The target is a TetR-family transcriptional regulator from Enterobacterales: MMSPSHDAAHDGKDTQHRILEAALEVILDHGVRGATYRKIAQQAGLSPGTLTYRYSSIELLLNNAFVYMVDGISQAFRVRLKQAKDIDSAREAVVDLICGDIWATPRHLTLSFELYALASRKEEYRLILQEWMTRSRKSLHLHFNIATACSLDAMIEGYTIHNYLNDDAVSREDILNTVIKLTS

The starting design is a 68-residue minibinder: MDFEEFLERALERNPDFRRYYEELYRRFGDSFYGNIEYLFNFLKDWRTEEQTASYLTRYQRRLIRSLQ

In silico complex, binder last:
Amino acid sequence: MMSPSHDAAHDGKDTQHRILEAALEVILDHGVRGATYRKIAQQAGLSPGTLTYRYSSIELLLNNAFVYMVDGISQAFRVRLKQAKDIDSAREAVVDLICGDIWATPRHLTLSFELYALASRKEEYRLILQEWMTRSRKSLHLHFNIATACSLDAMIEGYTIHNYLNDDAVSREDILNTVIKLTS
Amino acid sequence: MDFEEFLERALERNPDFRRYYEELYRRFGDSFYGNIEYLFNFLKDWRTEEQTASYLTRYQRRLIRSLQ
Repeated sequence: MMSPSHDAAHDGKDTQHRILEAALEVILDHGVRGATYRKIAQQAGLSPGTLTYRYSSIELLLNNAFVYMVDGISQAFRVRLKQAKDIDSAREAVVDLICGDIWATPRHLTLSFELYALASRKEEYRLILQEWMTRSRKSLHLHFNIATACSLDAMIEGYTIHNYLNDDAVSREDILNTVIKLTS
Repeated sequence: MDFEEFLERALERNPDFRRYYEELYRRFGDSFYGNIEYLFNFLKDWRTEEQTASYLTRYQRRLIRSLQ
């Protein structure tokens, strides 16, 4: 069995998340192609040697960084949807996912576009997107049947992207009206 | 179940998982162990052991193909 020594797991996990967060910031500022050990080390406040020791492959580092992002976003989706107690509050939760800053920030959207680009060429990143969609639909399924959850998931992504990119954002009221139509 | 227990069982029970893991560990060492452990923790609260092993087998296969 090939495995490392488990002497500082908690401290190692904190350092790992510092590295992954730093990788996301470098990707945000410079794109995936600009993500180098040097830039990530500088962003994390760590030596390049510390990074190469933990991640002997930049590809594995970047993969973990996007998993880290998706894990955080999918947890935030679920937390918000679990707060809803009835159909009306569930509808408001869906609107919050589109209009609020739970996931729909310029940072998350820019990083998501980078992930989509990777997934178009590298199948291991497609698995990350597939798991993300599965989690979103499972969280929506807390309140809505499977077919409705699938439609809402597509609508959340579509409205979020369109409102980020377009000057003529669809209003919260109009989005709520659409959510009501889809969930009736 | 922790990752060490999961990994031992997956290596024992799944010849494809084992073959891919041994190749990737040979290439990347402990960095790959850390990568797969992170994915295990990503999946464990959302998927069964069998679903997790299936996902990670597919991940490993696709990663090998991507490195070709």

The site is mostly helical. Binder helix 3 runs from the target loop at Y55–S57, across L60, N64 and V67, to R135 and K138, while binder helix 4 lies against target E123, E124 and L127. All structures and binding outcomes described here are computational estimates, and none has been measured.

## Variant 1: R47N

R47N ranks far better than the starting design and becomes the parent, the best design so far. This binder loop residue trades a salt bridge with target E131 for a hydrogen bond. Elsewhere, binder R58 and R61 gain salt bridges to target E123, and binder S31 gains a hydrogen bond to target S56, so the shorter side chain may let the whole binder settle more favorably.

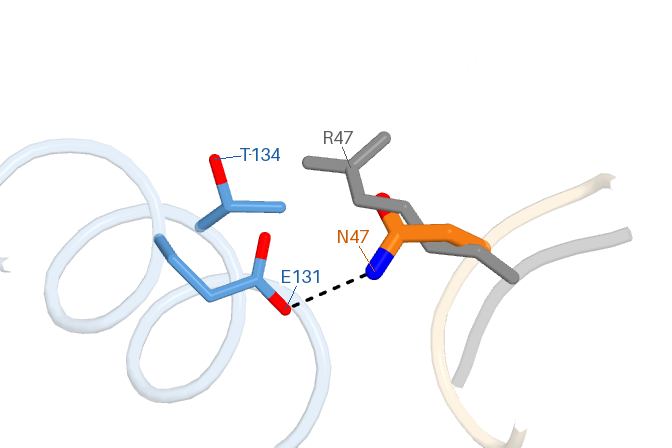
R47N beside target E131 and T134, with the old side chain gray, the new one orange and target residues blue. Dashes in these pictures mark polar contacts in a single prediction; the description keeps to bonds found in a majority of the models.

## Variant 2: W46Q

With W46Q, computed binding drops sharply. The tryptophan, at the end of helix 3, rests against target R78, R135 and K138. Glutamine still touches R135 and hydrogen-bonds to K138 but loses R78, suggesting that these long basic side chains favor a broad ring.

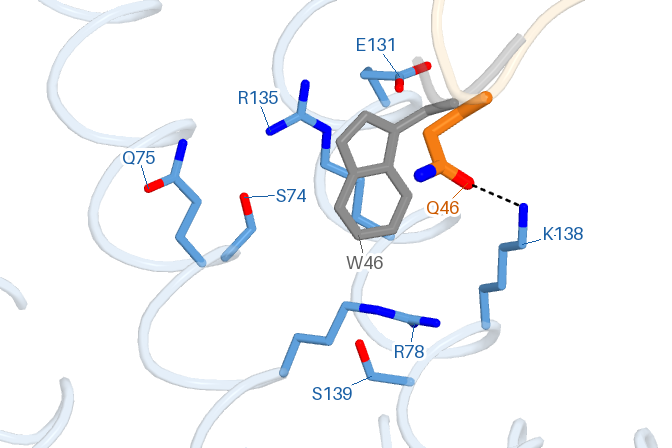
W46Q among target residues including R78, R135 and K138.

## Variant 3: F28N, N35L, L43Y

Together, F28N, N35L and L43Y bring a large predicted loss. In the parent, F28 contacts target S56 and S57, N35 meets L60, and L43 meets E131. The variant cannot be placed reliably on the target, and no single substitution can be blamed.

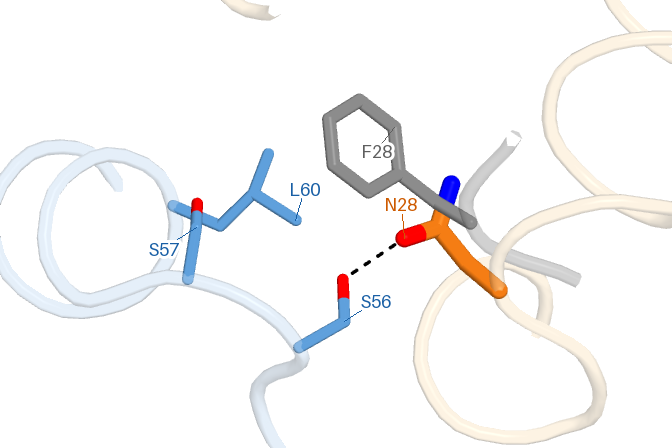
F28N with target S56, S57 and L60.

## Variant 4: Y38L

The Y38L variant is expected to be a much weaker binder. Tyrosine in helix 3 spans target Q16, L20, N64 and V67, whereas leucine reaches only N64 and V67, apparently too short to bridge the patch. The salt bridges from binder R58 and R61 also disappear.

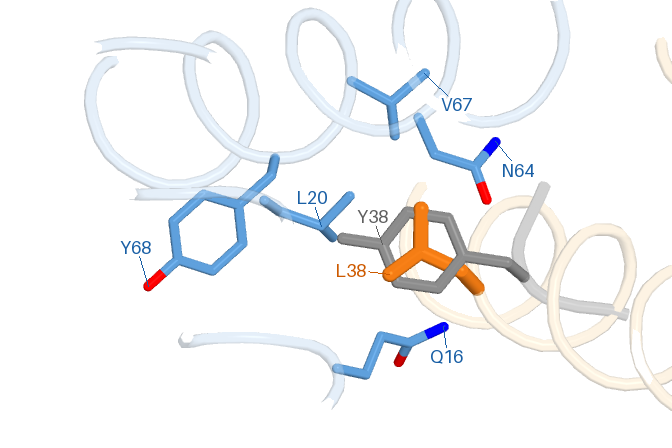
Y38L facing target Q16, L20, N64, V67 and Y68.

## Variant 5: Y38F

Y38F ranks level with the parent and is not kept. Phenylalanine preserves the tyrosine's packing and adds target Y68, though binder S31 loses a hydrogen bond to the target S56 backbone. Beside the leucine result, this suggests that the ring matters more than the hydroxyl.

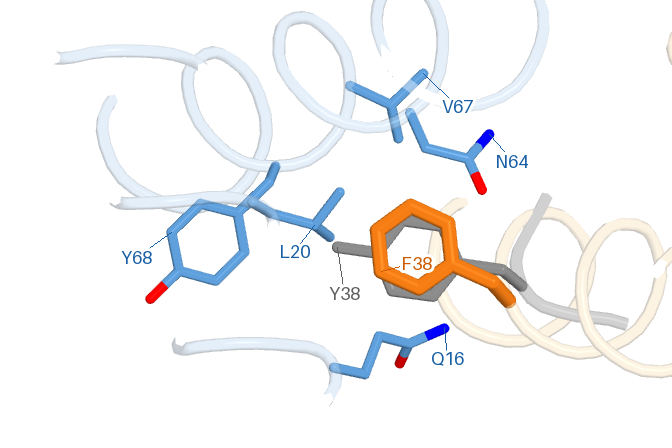
Y38F facing target Q16, L20, N64, V67 and Y68.

## Variant 6: F42Y, N47L, Y59F

The combination of F42Y, N47L and Y59F comes out far behind in the prediction. In the parent, F42 sits among target V67, V70, D71, E131 and R135, N47 hydrogen-bonds to E131, and Y59 touches E124. A leucine side chain cannot make that hydrogen bond, but without a dependable model of the complex the cause remains open.

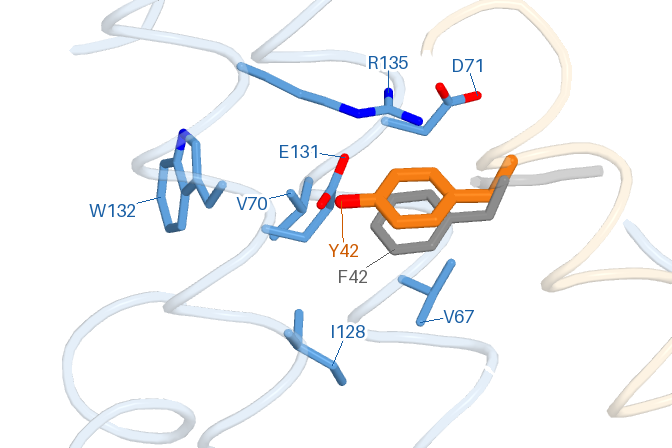
F42Y among target residues including V67, D71, E131 and R135.

## Variant 7: W46E

W46E ranks far worse. Glutamate forms a salt bridge with target K138 and still lies against R135, but gives up R78 and the backbone hydrogen bond to K138. Complementary charge seems a poor replacement for the indole's surface.

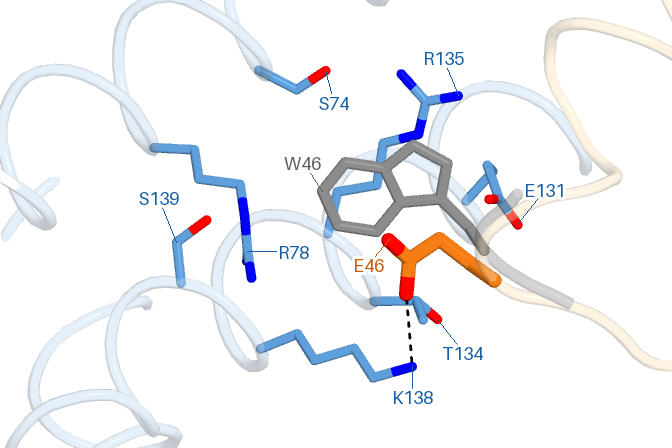
W46E near target R78, R135 and K138.

## Variant 8: L43I

Computed binding falls steeply with L43I. Both isomers touch target E131, so the local contact does not explain the result. Farther away, binder R58 and R62 lose their salt bridges to target E123 and E124, respectively. Branching next to the backbone may alter how helix 3 supports helix 4.

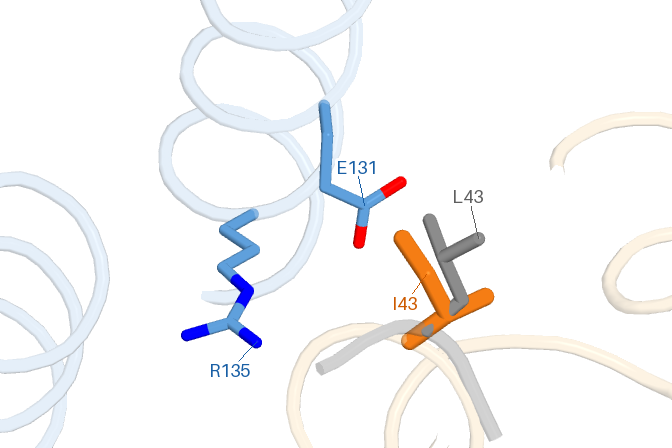
L43I beside target E131 and R135.

## Variant 9: R62Y

R62Y gives a predicted gain and becomes the parent. This helix 4 position loses its salt bridge to target E124 but extends its packing from E123 and E124 to L127. Binder R65 replaces R58 and R61 as the partner of target E123, and binder S66 gains a hydrogen bond to E124. The benefit could come from the added nonpolar contact or from this rearrangement.

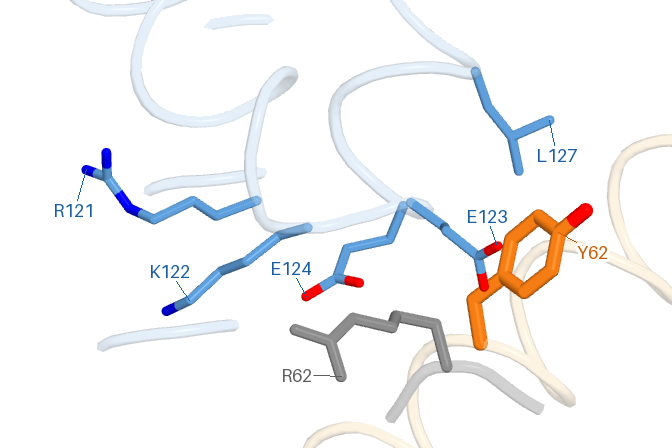
R62Y near target E123, E124 and L127.

## Variant 10: Y38H, F42N, L63Y

Combining Y38H, F42N and L63Y sends computed binding far down. H38 loses target L20, V67 and Y68, and N42 loses V70 and E131. New hydrogen bonds, from N42 to target R135 and from Y63 to target S57, apparently cannot offset the reduced packing, although the individual effects are not separable.

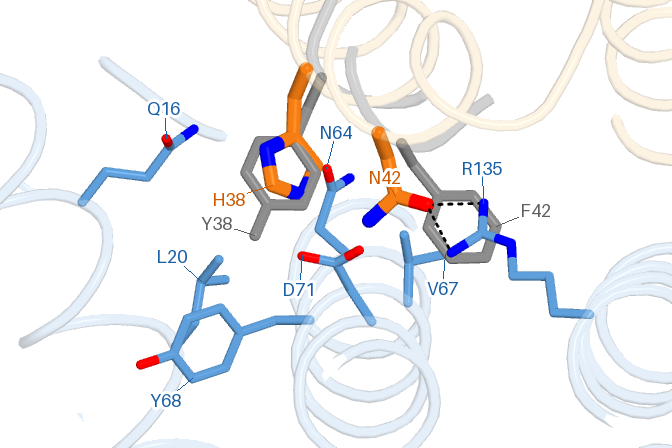
Y38H and F42N near target L20, N64, V67, D71 and R135.

## Variant 11: N47Y

N47Y ranks worse than the parent. Tyrosine keeps the hydrogen bond to target E131 and adds packing there. Binder Y55 and Y59 gain hydrogen bonds while S31 and N35 lose them, so the bulkier residue may shift the binder, but the contacts give no clear cause.

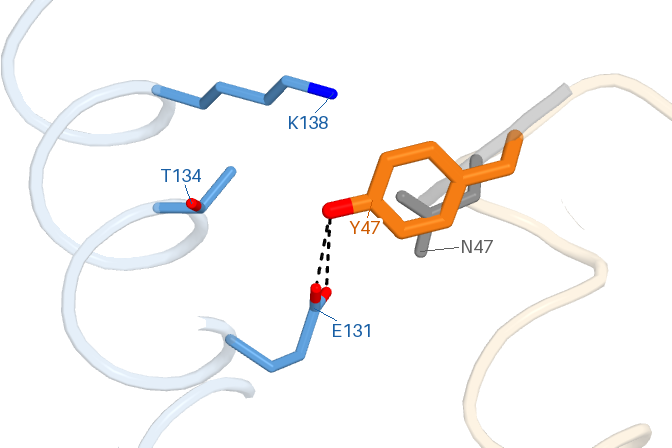
N47Y with target E131, T134 and K138.

## Variant 12: F42Q

F42Q comes out behind in the prediction. Glutamine retains target V67, D71 and the backbone hydrogen bond to R135, but no longer packs against V70, E131 or R135. Binder Y55 gains contacts, yet a flexible polar chain probably fills this space less well than a ring.

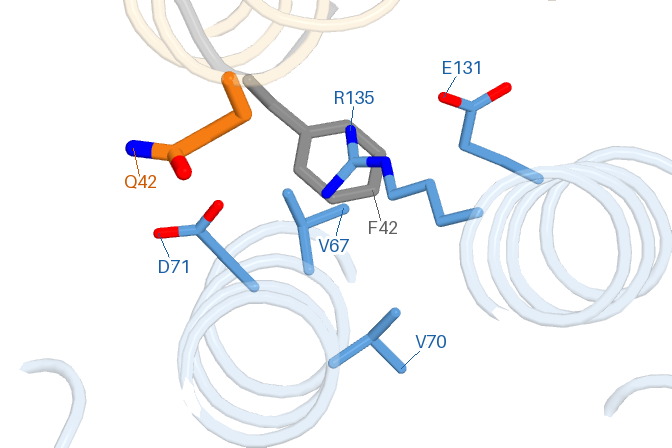
F42Q with target V67, V70, D71, E131 and R135.

## Variant 13: F42W, A53E, Y62A

With F42W, A53E and Y62A, the design is expected to be a stronger binder, and all three pass into the new parent. W42 exchanges target V70 for I128 and keeps its other neighbors. Position 53 has no consistent target contact before or after, and A62 retains target E123 and E124 but loses L127. Binder Y55 gains a hydrogen bond to the target I128 backbone, and binder L63 now meets E124. The larger ring is a plausible contributor, but no variant isolates it.

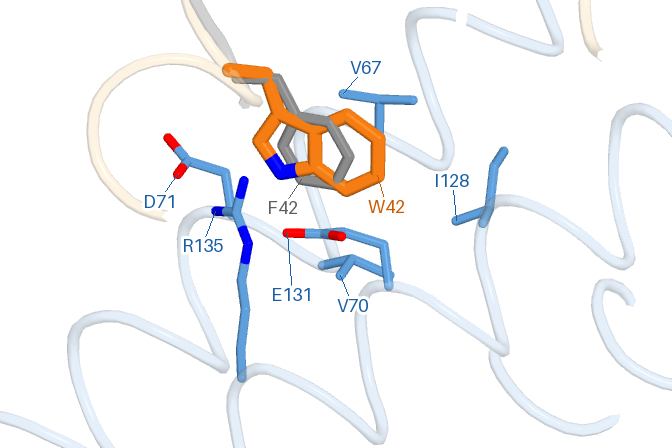
F42W among target residues including V67, I128, E131 and R135.

## Variant 14: Y33F

Y33F leaves computed binding essentially unchanged, and the parent stands. Phenylalanine touches target S3 and P4, where tyrosine has no persistent contact. These residues lie near the target's N terminus, which may be too mobile to contribute much.

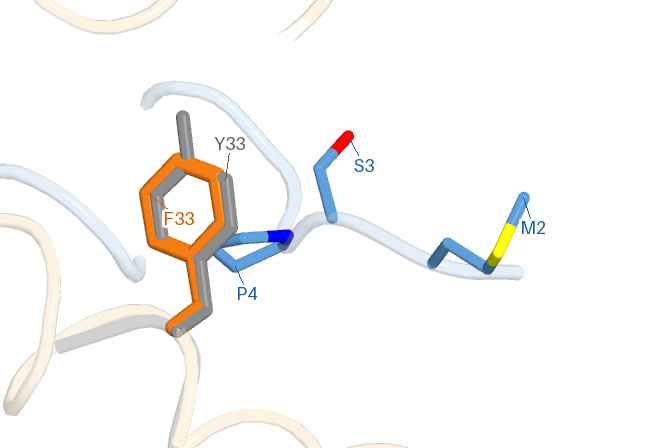
Y33F beside target M2, S3 and P4.

## Variant 15: Y21G, Y38M, W46T

A large predicted loss follows Y21G, Y38M and W46T. M38 keeps only target N64, and T46 loses packing against R78 and K138 despite new hydrogen bonds to E131 and R135. Position 21 has no lasting target contact in either form, though glycine could destabilize helix 2. The result agrees with the single substitutions at 38 and 46, without showing each one's share.

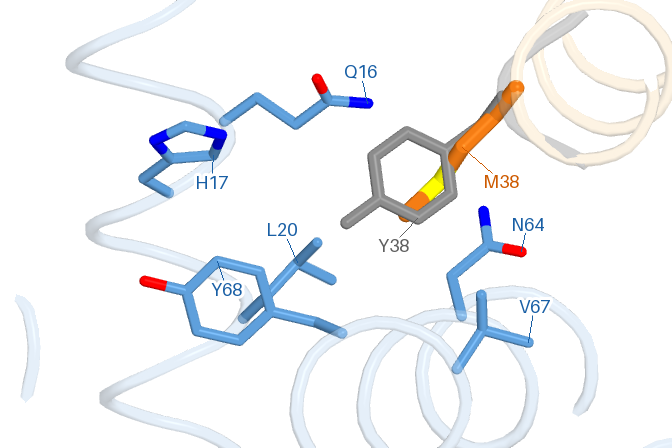
Y38M near target Q16, L20, N64 and V67.

## Variant 16: F28Y, Y33I, S66R

The variant carrying F28Y, Y33I and S66R ranks about the same as the parent and is not adopted. Y28 keeps the contacts with target S56, S57 and L60, and position 33 still lacks a regular partner. R66 replaces a hydrogen bond to target E124 with a salt bridge but approaches the positive K122, so attraction and repulsion may cancel.

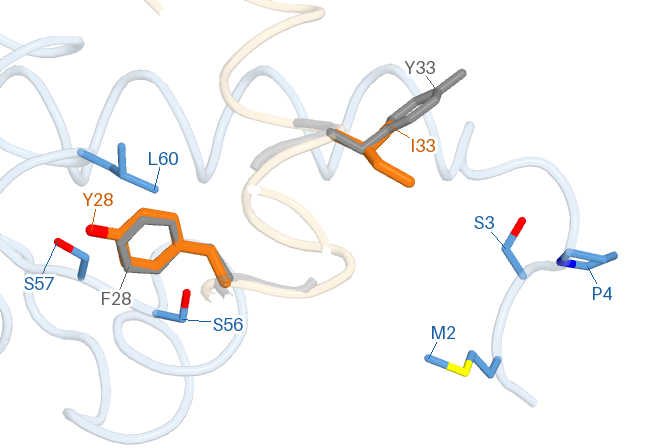
F28Y and Y33I with target M2, S3, P4, S56, S57 and L60.

## Design and target preferences

The best design overall is variant 13: MDFEEFLERALERNPDFRRYYEELYRRFGDSFYGNIEYLFNWLKDWNTEEQTESYLTRYQRALIRSLQ

It differs from the start by F42W, R47N, A53E and R62A, ranks far better, and has a confidently predicted interface.

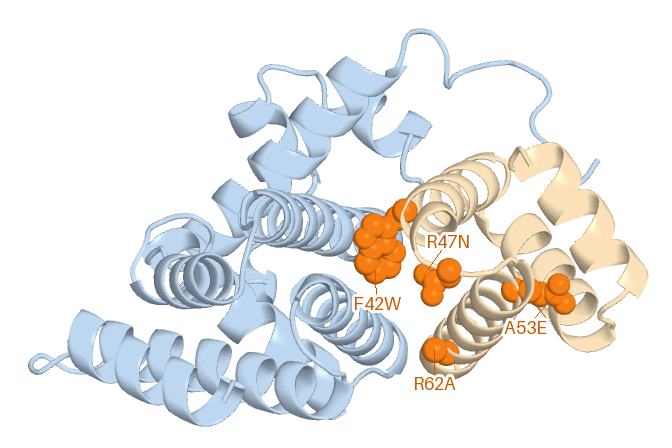
The final complex, with the target pale blue, the binder pale orange and side chains that differ from the start as orange spheres.

The predictions favor an interface carried by large aromatic side chains on binder helix 3. Position 38 takes tyrosine or phenylalanine to span target L20 and V67. Position 42 suits phenylalanine or tryptophan between target V67 and R135, and position 46 favors tryptophan against target R78, R135 and K138. Beside target E131, leucine is preferred to isoleucine at binder 43, and asparagine to arginine or tyrosine at 47.

On helix 4, binder Y55 hydrogen-bonds to the target backbone, while R65 and S66 supply polar partners for target E123 and E124. Binder position 62 need not be charged, and 28, 33 and 66 appear tolerant of the substitutions tried. The predictions chiefly disfavor replacing the rings at 38, 42 and 46 with smaller aliphatic or polar side chains, even where these offer a new hydrogen bond or salt bridge.